# Antibody mutations against a BsuPI domain protein

The target is an intracellular proteinase inhibitor BsuPI domain-containing protein from a Caldilineae bacterium.

Target sequence: MGSTPIHPRYPLRASGVIQWPYPESLMNLQEIPLNFDAGPLRIERMAVHPYPDLKRLWVRIQLSAFERPPNVLLQCLDADGREVAEMLLVEWRDPYISLTMHLRNGIAGGSYTLRAELARDEELLDSKEYPFILEFREVEEASP

Starting Fv, with heavy (HC) and light (LC) chains each numbered sequentially: VH: DVQLQESGPGLVKPSQSLSLTCTVTGYSDDESALWNWIRQFPGNELEWMGYISYNGYTNYNPSLKSRISITRDTSKNQFFLQLNPVTTEDTATYYCAREDFLNPGKTYWGQGTLVTVSA VL: DIKMTQSPSLMSASPGEKVTMTCSASSSIDDIYWYQQKPRSSPKPWIYLTSVLLSGVPARFSGSGSGTSYSLTISSMEAEDAATYYCQQQDNSSATFGAGTKLEIK

Predicted structure:
């Protein structure tokens, strides 16, 4: 009980149907314009889905397109600003991030914030926060 | 709400190109969508083939990387599969499917189309 | 790649019987997804995050497991449950499906 927590793992995850970080092996760079940097690298969208056990978070983050992969720091903060989970993705190659974060001492019904920060070459490129309540919510079904 | 329908030739000869169209109707919020192709072989085994995102990012099953291309035409709400060249081992029912990346339990599948690869 | 092994490949059950089928992963995964498929239909999402039933899935279905060992259970078999059930891992780039368990009604 007095041991230091083990670092969170970096699971590679796909959603209910798949996404992956591999560049296309069939791309011919001479034939494909390198216009992926038309805008700054940024966090476009985030979602946090607590697991039913309220001890894990299913995290989805959509980044803008990039050639050089960023580092992504994820921190889950409680209402007092204390860190209850942390994960560092080093040179992450897939703009569609899907992973599990494990919470330390989550309180059901509590208010939390997921903070995501993008960095490259020691420069902060973007930072976004996603407030949420630690409760399980079923995925909305399409209406018949 | 979202409906997908596969279409294309049901018979293709070995060494030729397989081309399929997925036509999409009744959708909203396109910006979190991933547009997938999945196939099911005659022995019922399923294989994810790849997806294309709303802004054209593609991700392919490594097993198909040298032969697959997924593209889209946003003006017609269509996306396409090209597999070239094919062999008889590519005989399968081909499904297209839409996933909402932010709400991943919310996935819509087409009805499937059988493609037979035979001399 | 993470290989998914479903067992049994074929099983039968009478109405009212408890049914359990398994899905094993070749390495540890965070969760599992289940699909139901009936003849002439596409696979339907059935269970996600190991244990959460999609809307419209009868309460007699349940999913459980962790690490490398997962299962789908029907507490009391009904005729409409006859189908093929597939598991899928989404932890890595292969997104592998199991080969399926075909469940028949006796």
């Amino acid at each position: 009980m007095g041991s230091t927590p083990i670092h969170p793992r970096y699971p590679l995850r796909a959603s209910g149907v798949i996404q992956w970080p591999y560049p296309e092996s069939l791309m011919n760079l001479q034939e494909i314009p390198l216009n992926f940097d038309a805008g700054p690298l940024r966090i476009e969208r985030m979602a946090v889905h607590p697991y039913p056990d309220l001890k894990r978070l299913w995290v989805r983050i959509q980044l803008s397109a990039f050639e050089r992969p960023p580092n992504v720091l994820l921190q889950c903060l409680d209402a007092d600003g204390r860190e209850v989970a942390e994960m560092l993705l080093v040179e992450w190659r897939d703009p569609y991030i899907s992973l599990t974060m494990h919470l330390r001492n989550g309180i059901a019904g509590g208010s939390y914030t997921l903070r995501a920060e993008l960095a490259r070459d020691e420069e902060l490129l973007d930072s976004k926060e996603y407030p949420f309540i630690l409760e399980f919510r079923e995925v909305e079904e399409a209406s018949p | 709400d979202v409906q997908l329908q596969e279409s294309g030739p049901g018979l293709v000869k070995p060494s030729q190109s397989l081309s399929l169209t997925c036509t999409v109707t009744g959708y909203s919020d396109d910006e979190s969508a991933l547009w997938n192709w999945i196939r099911q072989f005659p022995g019922n085994e399923l294989e994810w083939m790849g997806y294309i995102s709303y802004n054209g990012y593609t991700n392919y099953n490594p097993s198909l990387k040298s032969r697959i291309s997924i593209t889209r035409d946003t003006s017609k709400n269509q996306f396409f599969l090209q597999l070239n060249p094919v062999t008889t081992e590519d005989t399968a029912t081909y499904y297209c499917a839409r996933e909402d990346f932010l709400n991943p339990g919310k996935t819509y599948w087409g009805q499937g189309t059988l493609v037979t690869v035979s001399a | 790649d993470i290989k998914m092994t479903q067992s049994p490949s074929l099983m039968s059950a009478s109405p009212g019987e408890k049914v359990t089928m398994t899905c094993s992963a070749s390495s540890s995964i965070d969760d599992i997804y289940w699909y139901q498929q009936k003849p002439r239909s596409s696979p339907k999402p059935w269970i996600y995050l190991t244990s959460v039933l999609l809307s419209g899935v009868p309460a007699r279905f349940s999913g459980s497991g962790s690490g490398t060992s997962y299962s789908l259970t029907i507490s009391s078999m009904e005729a409409e449950d006859a189908a093929t059930y597939y598991c899928q891992q989404q932890d890595n780039s292969s997104a592998t499906f199991g080969a399926g368990t075909k469940l028949e009604i006796k």

All structures and binding effects here are computed predictions, not experimental findings.

## Step 1. What does HC Y51N + P104Y do?

Prediction: Binding is weaker, and the starting design remains the current lead. In CDR-H2, the smaller Asn51 gives up tyrosine's packing on target Gln19. In CDR-H3, Tyr104 keeps proline's contact with target Trp58 but loses Arg60. Either loss could contribute.

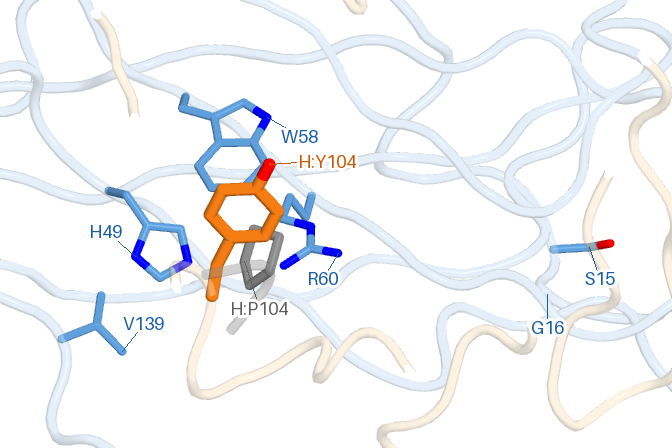
HC P104Y near target Trp58 and Arg60, with the old side chain gray, the new one orange and target residues blue. These views use one predicted model apiece and draw its polar contacts as dashes; the text goes by what most predictions agree on, which may be fewer bonds.

## Step 2. How does HC N55D fare?

Prediction: The mutation is computed to be favorable and gives a new lead. Asn55 in CDR-H2 only grazes target Tyr96, whereas aspartate, a good acceptor, hydrogen-bonds to it. That bond may help, although the pose also shifts and hydrogen bonds to target Glu44 and Gln62 disappear.

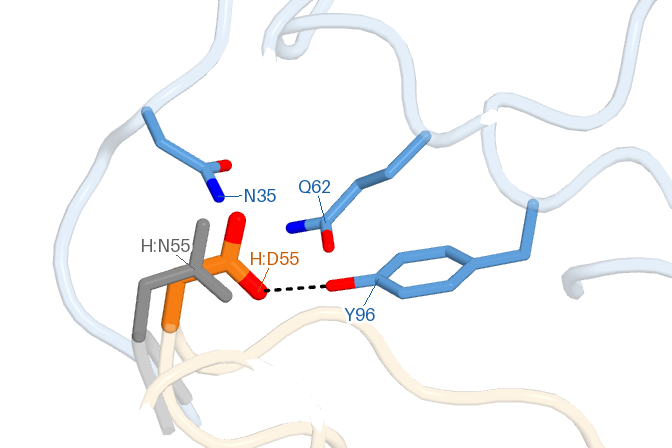
HC N55D with target Gln62 and Tyr96.

## Step 3. What follows from LC Y48W + S51D?

Prediction: Binding is much weaker than for the current lead. Framework Trp48 packs on target Thr4, Pro5, Trp58 and Val139, but lacks the hydroxyl of Tyr48 and loses its hydrogen bond to the Val139 backbone. CDR-L2 position 51 stays marginal. The wider packing apparently cannot compensate in this shifted pose.

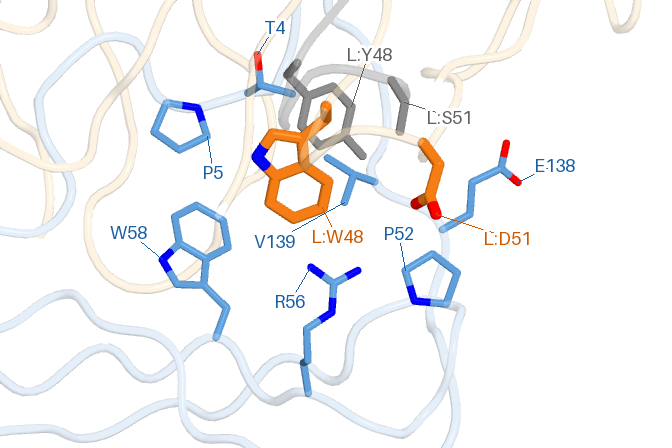
LC Y48W + S51D near target Pro52, Arg56, Trp58 and Val139.

## Step 4. What is the effect of HC L102N?

Prediction: This mutation is computed to be strongly unfavorable. Leu102 in CDR-H3 packs on target Arg45 and Ala47 and makes a backbone hydrogen bond to His49. Asparagine keeps only faint contact, suggesting that this strand surface needs a nonpolar side chain to seat the loop.

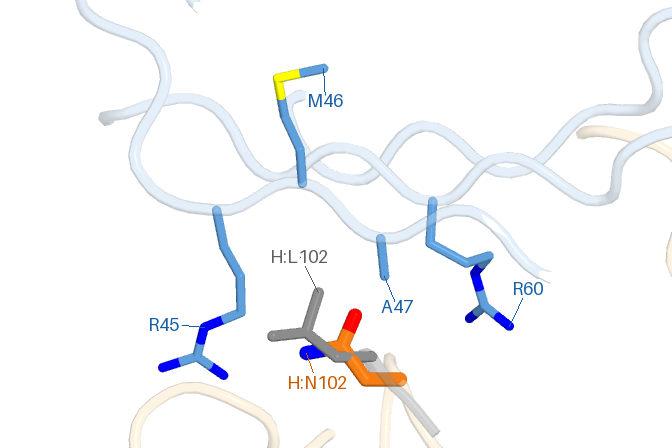
HC L102N beside target Arg45 and Ala47.

## Step 5. What happens with LC V52W?

Prediction: Binding weakens. Val52 in CDR-L2 packs on target Pro52 and Phe136, while tryptophan trades Pro52 for His49. The pose moves, and LC Asp30 and Tyr33 lose contacts, so the large ring probably fits less well than compact valine.

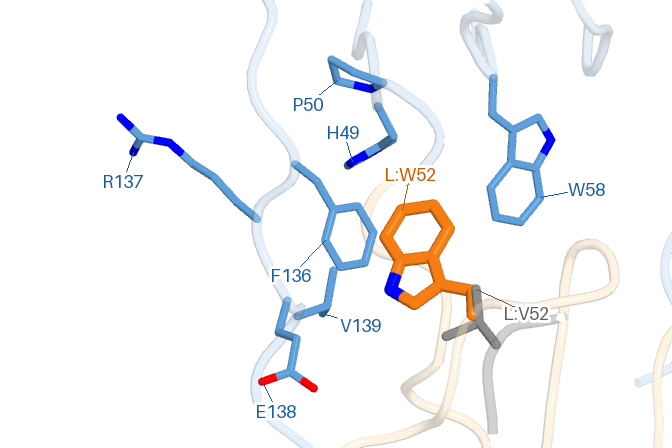
LC V52W near target His49 and Phe136.

## Step 6. How does HC Y54W + F101E compare?

Prediction: Binding is far weaker, and no reliable pose emerges. Tyr54 in CDR-H2 is peripheral in the current lead, but Phe101 in CDR-H3 packs on target Arg60, Ile61, Gln62, Tyr96 and Ile97. Putting a charge in place of that ring is the likelier cause, though the mutations are not separated.

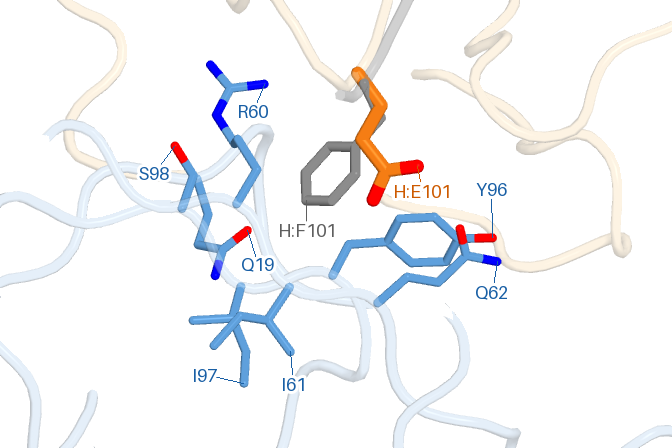
HC F101E, laid onto the earlier pose, among target Arg60, Ile61, Gln62, Tyr96 and Ile97.

## Step 7. What comes of HC G56R + LC N92F?

Prediction: Binding is essentially unchanged, so the current lead stays. Neither the CDR-H2 nor the CDR-L3 position holds a steady target contact before or after, which may explain why larger side chains make little difference.

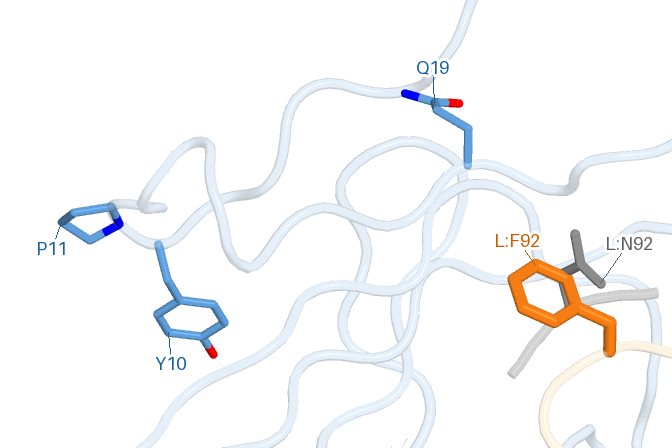
LC N92F with target Tyr10, Pro11 and Gln19.

## Step 8. What does HC Y60H + D100T change?

Prediction: The pair is computed to be neutral and is not kept. His60 in CDR-H2 just reaches target Asn28, where tyrosine has no steady contact. In CDR-H3, aspartate and threonine both merely brush target Arg60, so there seems little to lose.

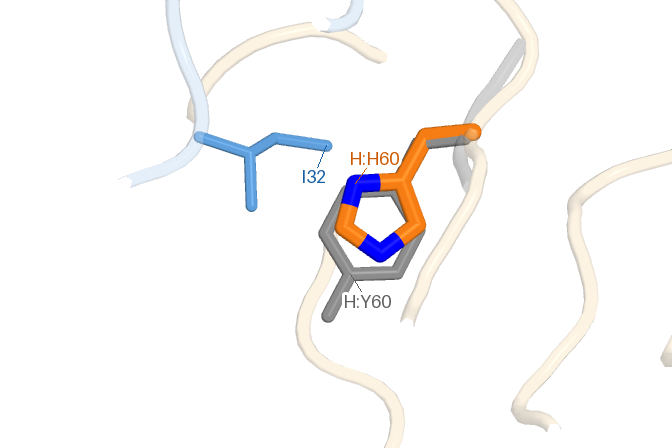
HC Y60H with target Ile32, the old binder laid onto the new pose.

## Step 9. How does HC N59F + LC Y48V perform?

Prediction: Binding is much weaker. CDR-H2 position 59 exchanges a faint contact with target Asp94 for faint ones with Leu12 and Ser15. The short LC Val48 loses both the packing and the hydrogen bond to target Val139. As in step 3, this points to Tyr48 without isolating it.

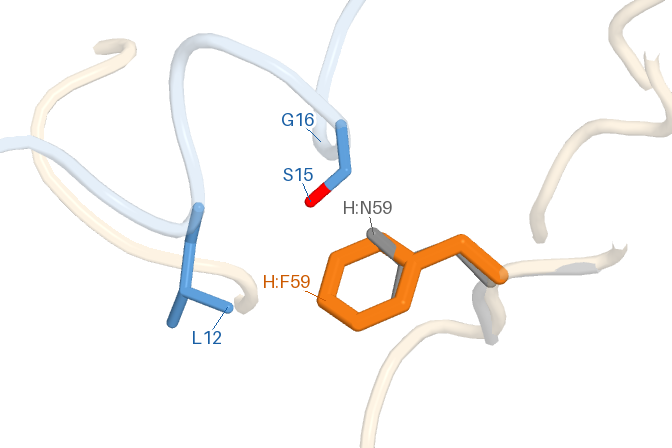
HC N59F near target Leu12 and Ser15, the old binder laid onto the new pose.

## Step 10. What results from HC D55E + G105T?

Prediction: Binding stays about level, and the current lead is retained. The longer Glu55 loses the hydrogen bond to target Tyr96, while Thr105 in CDR-H3 packs on target Val139, which glycine hardly reaches. The effects may cancel, or both may be small.

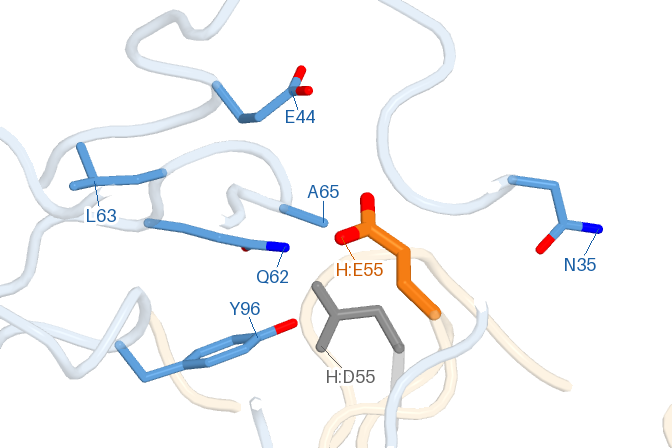
HC D55E near target Gln62 and Tyr96.

## Step 11. What about HC G56M + LC Y33W?

Prediction: There is no appreciable change, and neither mutation is kept. HC Met56, like glycine, finds no steady partner. Trp33 in CDR-L1 packs on target Trp58 as tyrosine does, suggesting that either aromatic ring serves.

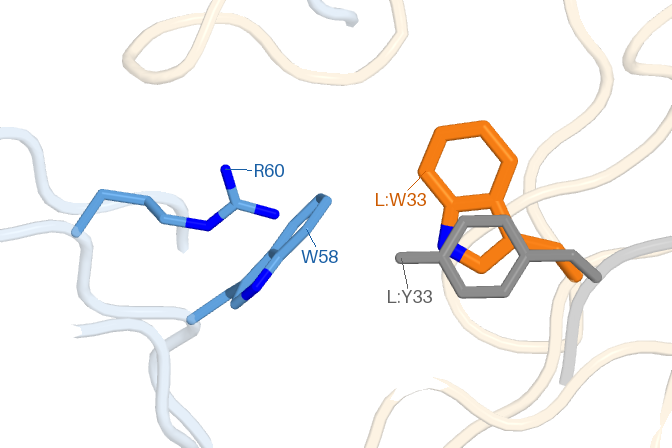
LC Y33W beside target Trp58 and Arg60.

## Step 12. Where does HC D55S + F101L lead?

Prediction: The combination is computed to be strongly unfavorable. Ser55 preserves the hydrogen bond to target Tyr96, though without the charge. Leu101 still contacts target Arg60, Gln62 and Tyr96 but loses Ile61 and Ile97. Leucine may be too small to fill this site.

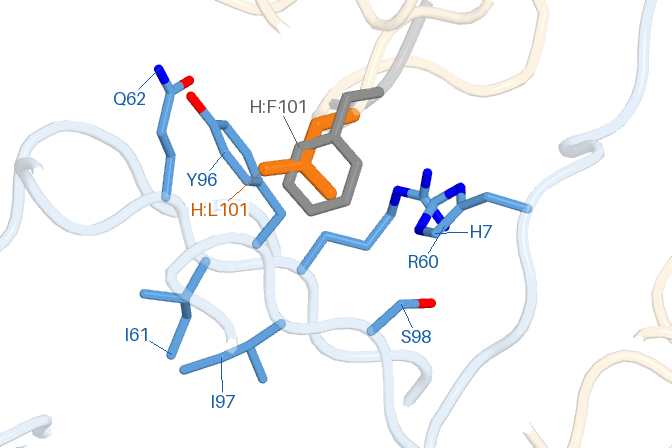
HC F101L among target Arg60, Ile61, Tyr96 and Ile97.

## Step 13. What does HC Y57F + LC Q90E do?

Prediction: Binding is stronger, and this variant becomes the current lead. Phe57 in CDR-H2 loses the hydrogen bond to target Asp94 but packs on Asp94, Pro95 and Tyr96. In CDR-L3, Gln90 has no steady partner, whereas Glu90 forms a salt bridge with target Arg60. That charge pairing plausibly helps, though it is not tested alone.

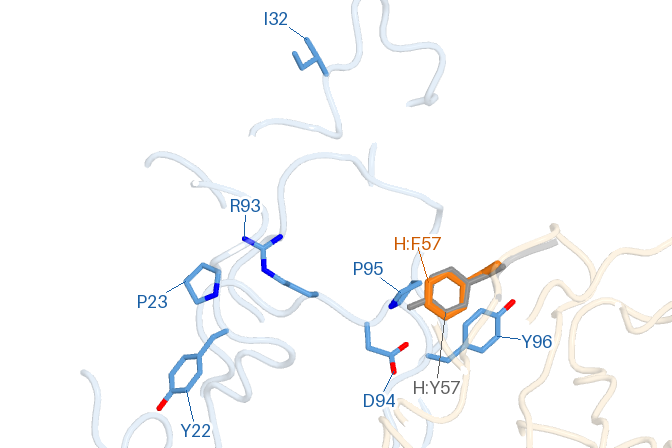
HC Y57F against target Asp94, Pro95 and Tyr96.

## Step 14. How does HC F57Y + LC L54D fare?

Prediction: Binding is stronger, so both mutations carry forward. Restoring HC Tyr57 recovers the hydrogen bond to target Asp94 and keeps the packing. Asp54 in CDR-L2 drops leucine's slight contact with target Glu141. CDR-H3 gains packing on target His49 and Val139 but loses polar links to Arg60. The contacts do not settle which mutation matters more.

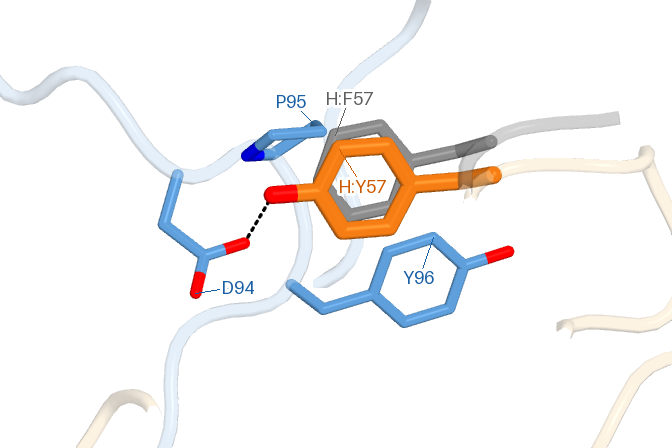
HC F57Y with target Asp94, Pro95 and Tyr96.

## Step 15. What follows from HC F101Y + N103H?

Prediction: Binding is far weaker than for the current lead. Tyr101 hydrogen-bonds to the backbone of target Ile61 and Ile97 but loses packing on Gln62 and Ile97. His103, also in CDR-H3, still packs on target Val139 but loses asparagine's hydrogen bond to His49. The new bonds apparently do not repay these losses.

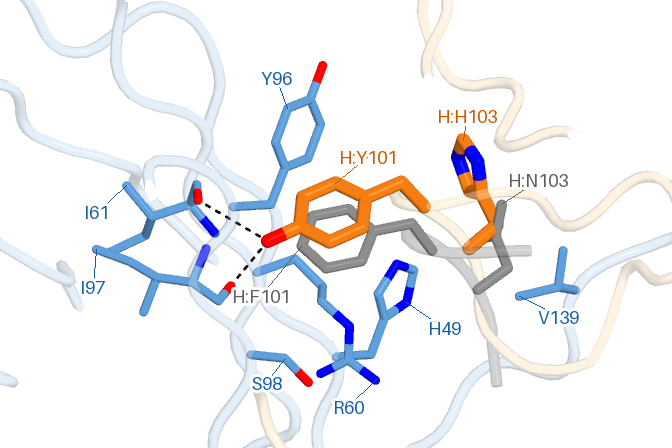
HC F101Y + N103H near target His49, Ile61, Ile97 and Val139.

## Step 16. What happens with HC L102R?

Prediction: The mutation is computed to be strongly unfavorable, leaving no dependable pose. Leucine packs on target Arg45 and Ala47, where arginine would bring a long, positive side chain next to another. As with asparagine, losing the nonpolar fit is a likely cause.

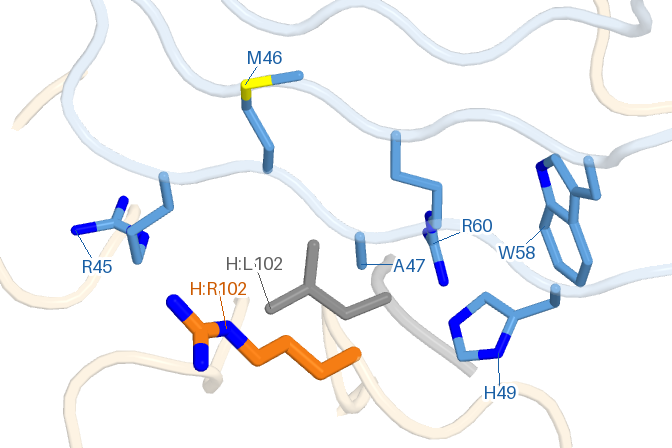
HC L102R with target Arg45, Ala47 and His49.

## What does this target want from a binder?

The best design comes from step 14 and carries HC N55D + LC L54D + LC Q90E. Its predicted binding is much stronger than that of the starting design, and its interface is modelled with confidence.

Final sequence: VH: DVQLQESGPGLVKPSQSLSLTCTVTGYSDDESALWNWIRQFPGNELEWMGYISYDGYTNYNPSLKSRISITRDTSKNQFFLQLNPVTTEDTATYYCAREDFLNPGKTYWGQGTLVTVSA VL: DIKMTQSPSLMSASPGEKVTMTCSASSSIDDIYWYQQKPRSSPKPWIYLTSVLDSGVPARFSGSGSGTSYSLTISSMEAEDAATYYCQQEDNSSATFGAGTKLEIK

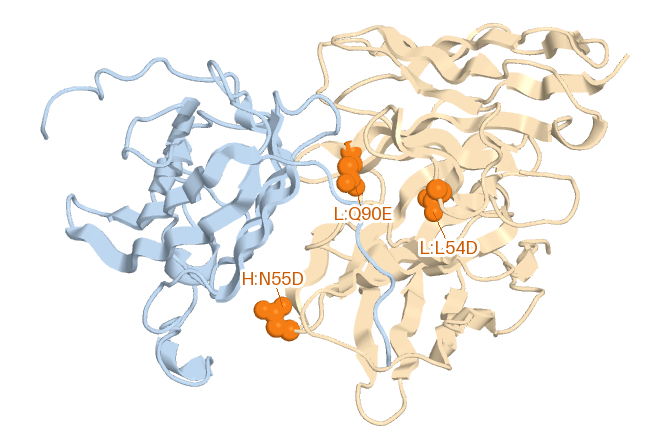
The final complex, with the target pale blue, the binder pale orange and side chains that differ from the start as orange spheres.

The predictions favor a hydrophobic CDR-H3 core on the target's strands: HC Phe101 against Arg60, Ile61, Gln62, Tyr96 and Ile97, and HC Leu102 against Arg45 and Ala47. Alongside, HC Asn103 hydrogen-bonds to target His49, and HC Pro104 packs on target Trp58.

Around this core, they favor HC Asp55 as a hydrogen-bond partner for target Tyr96, and HC Tyr57 against the target's Asp94–Tyr96 stretch. Acidic residues meet the target's arginines, HC Glu31 at Arg45 and LC Glu90 at Arg60. Compact LC Val52 suits target Pro52 and Phe136.

The predictions argue against polar or charged residues at HC 102 and a bulky ring at LC 52. Replacing HC Phe101 or LC Tyr48 also looks risky, although those mutations come only in pairs and Tyr48 is not among the final design's main contacts. Enlarging side chains with no steady partner, as at HC 56, brings no predicted gain.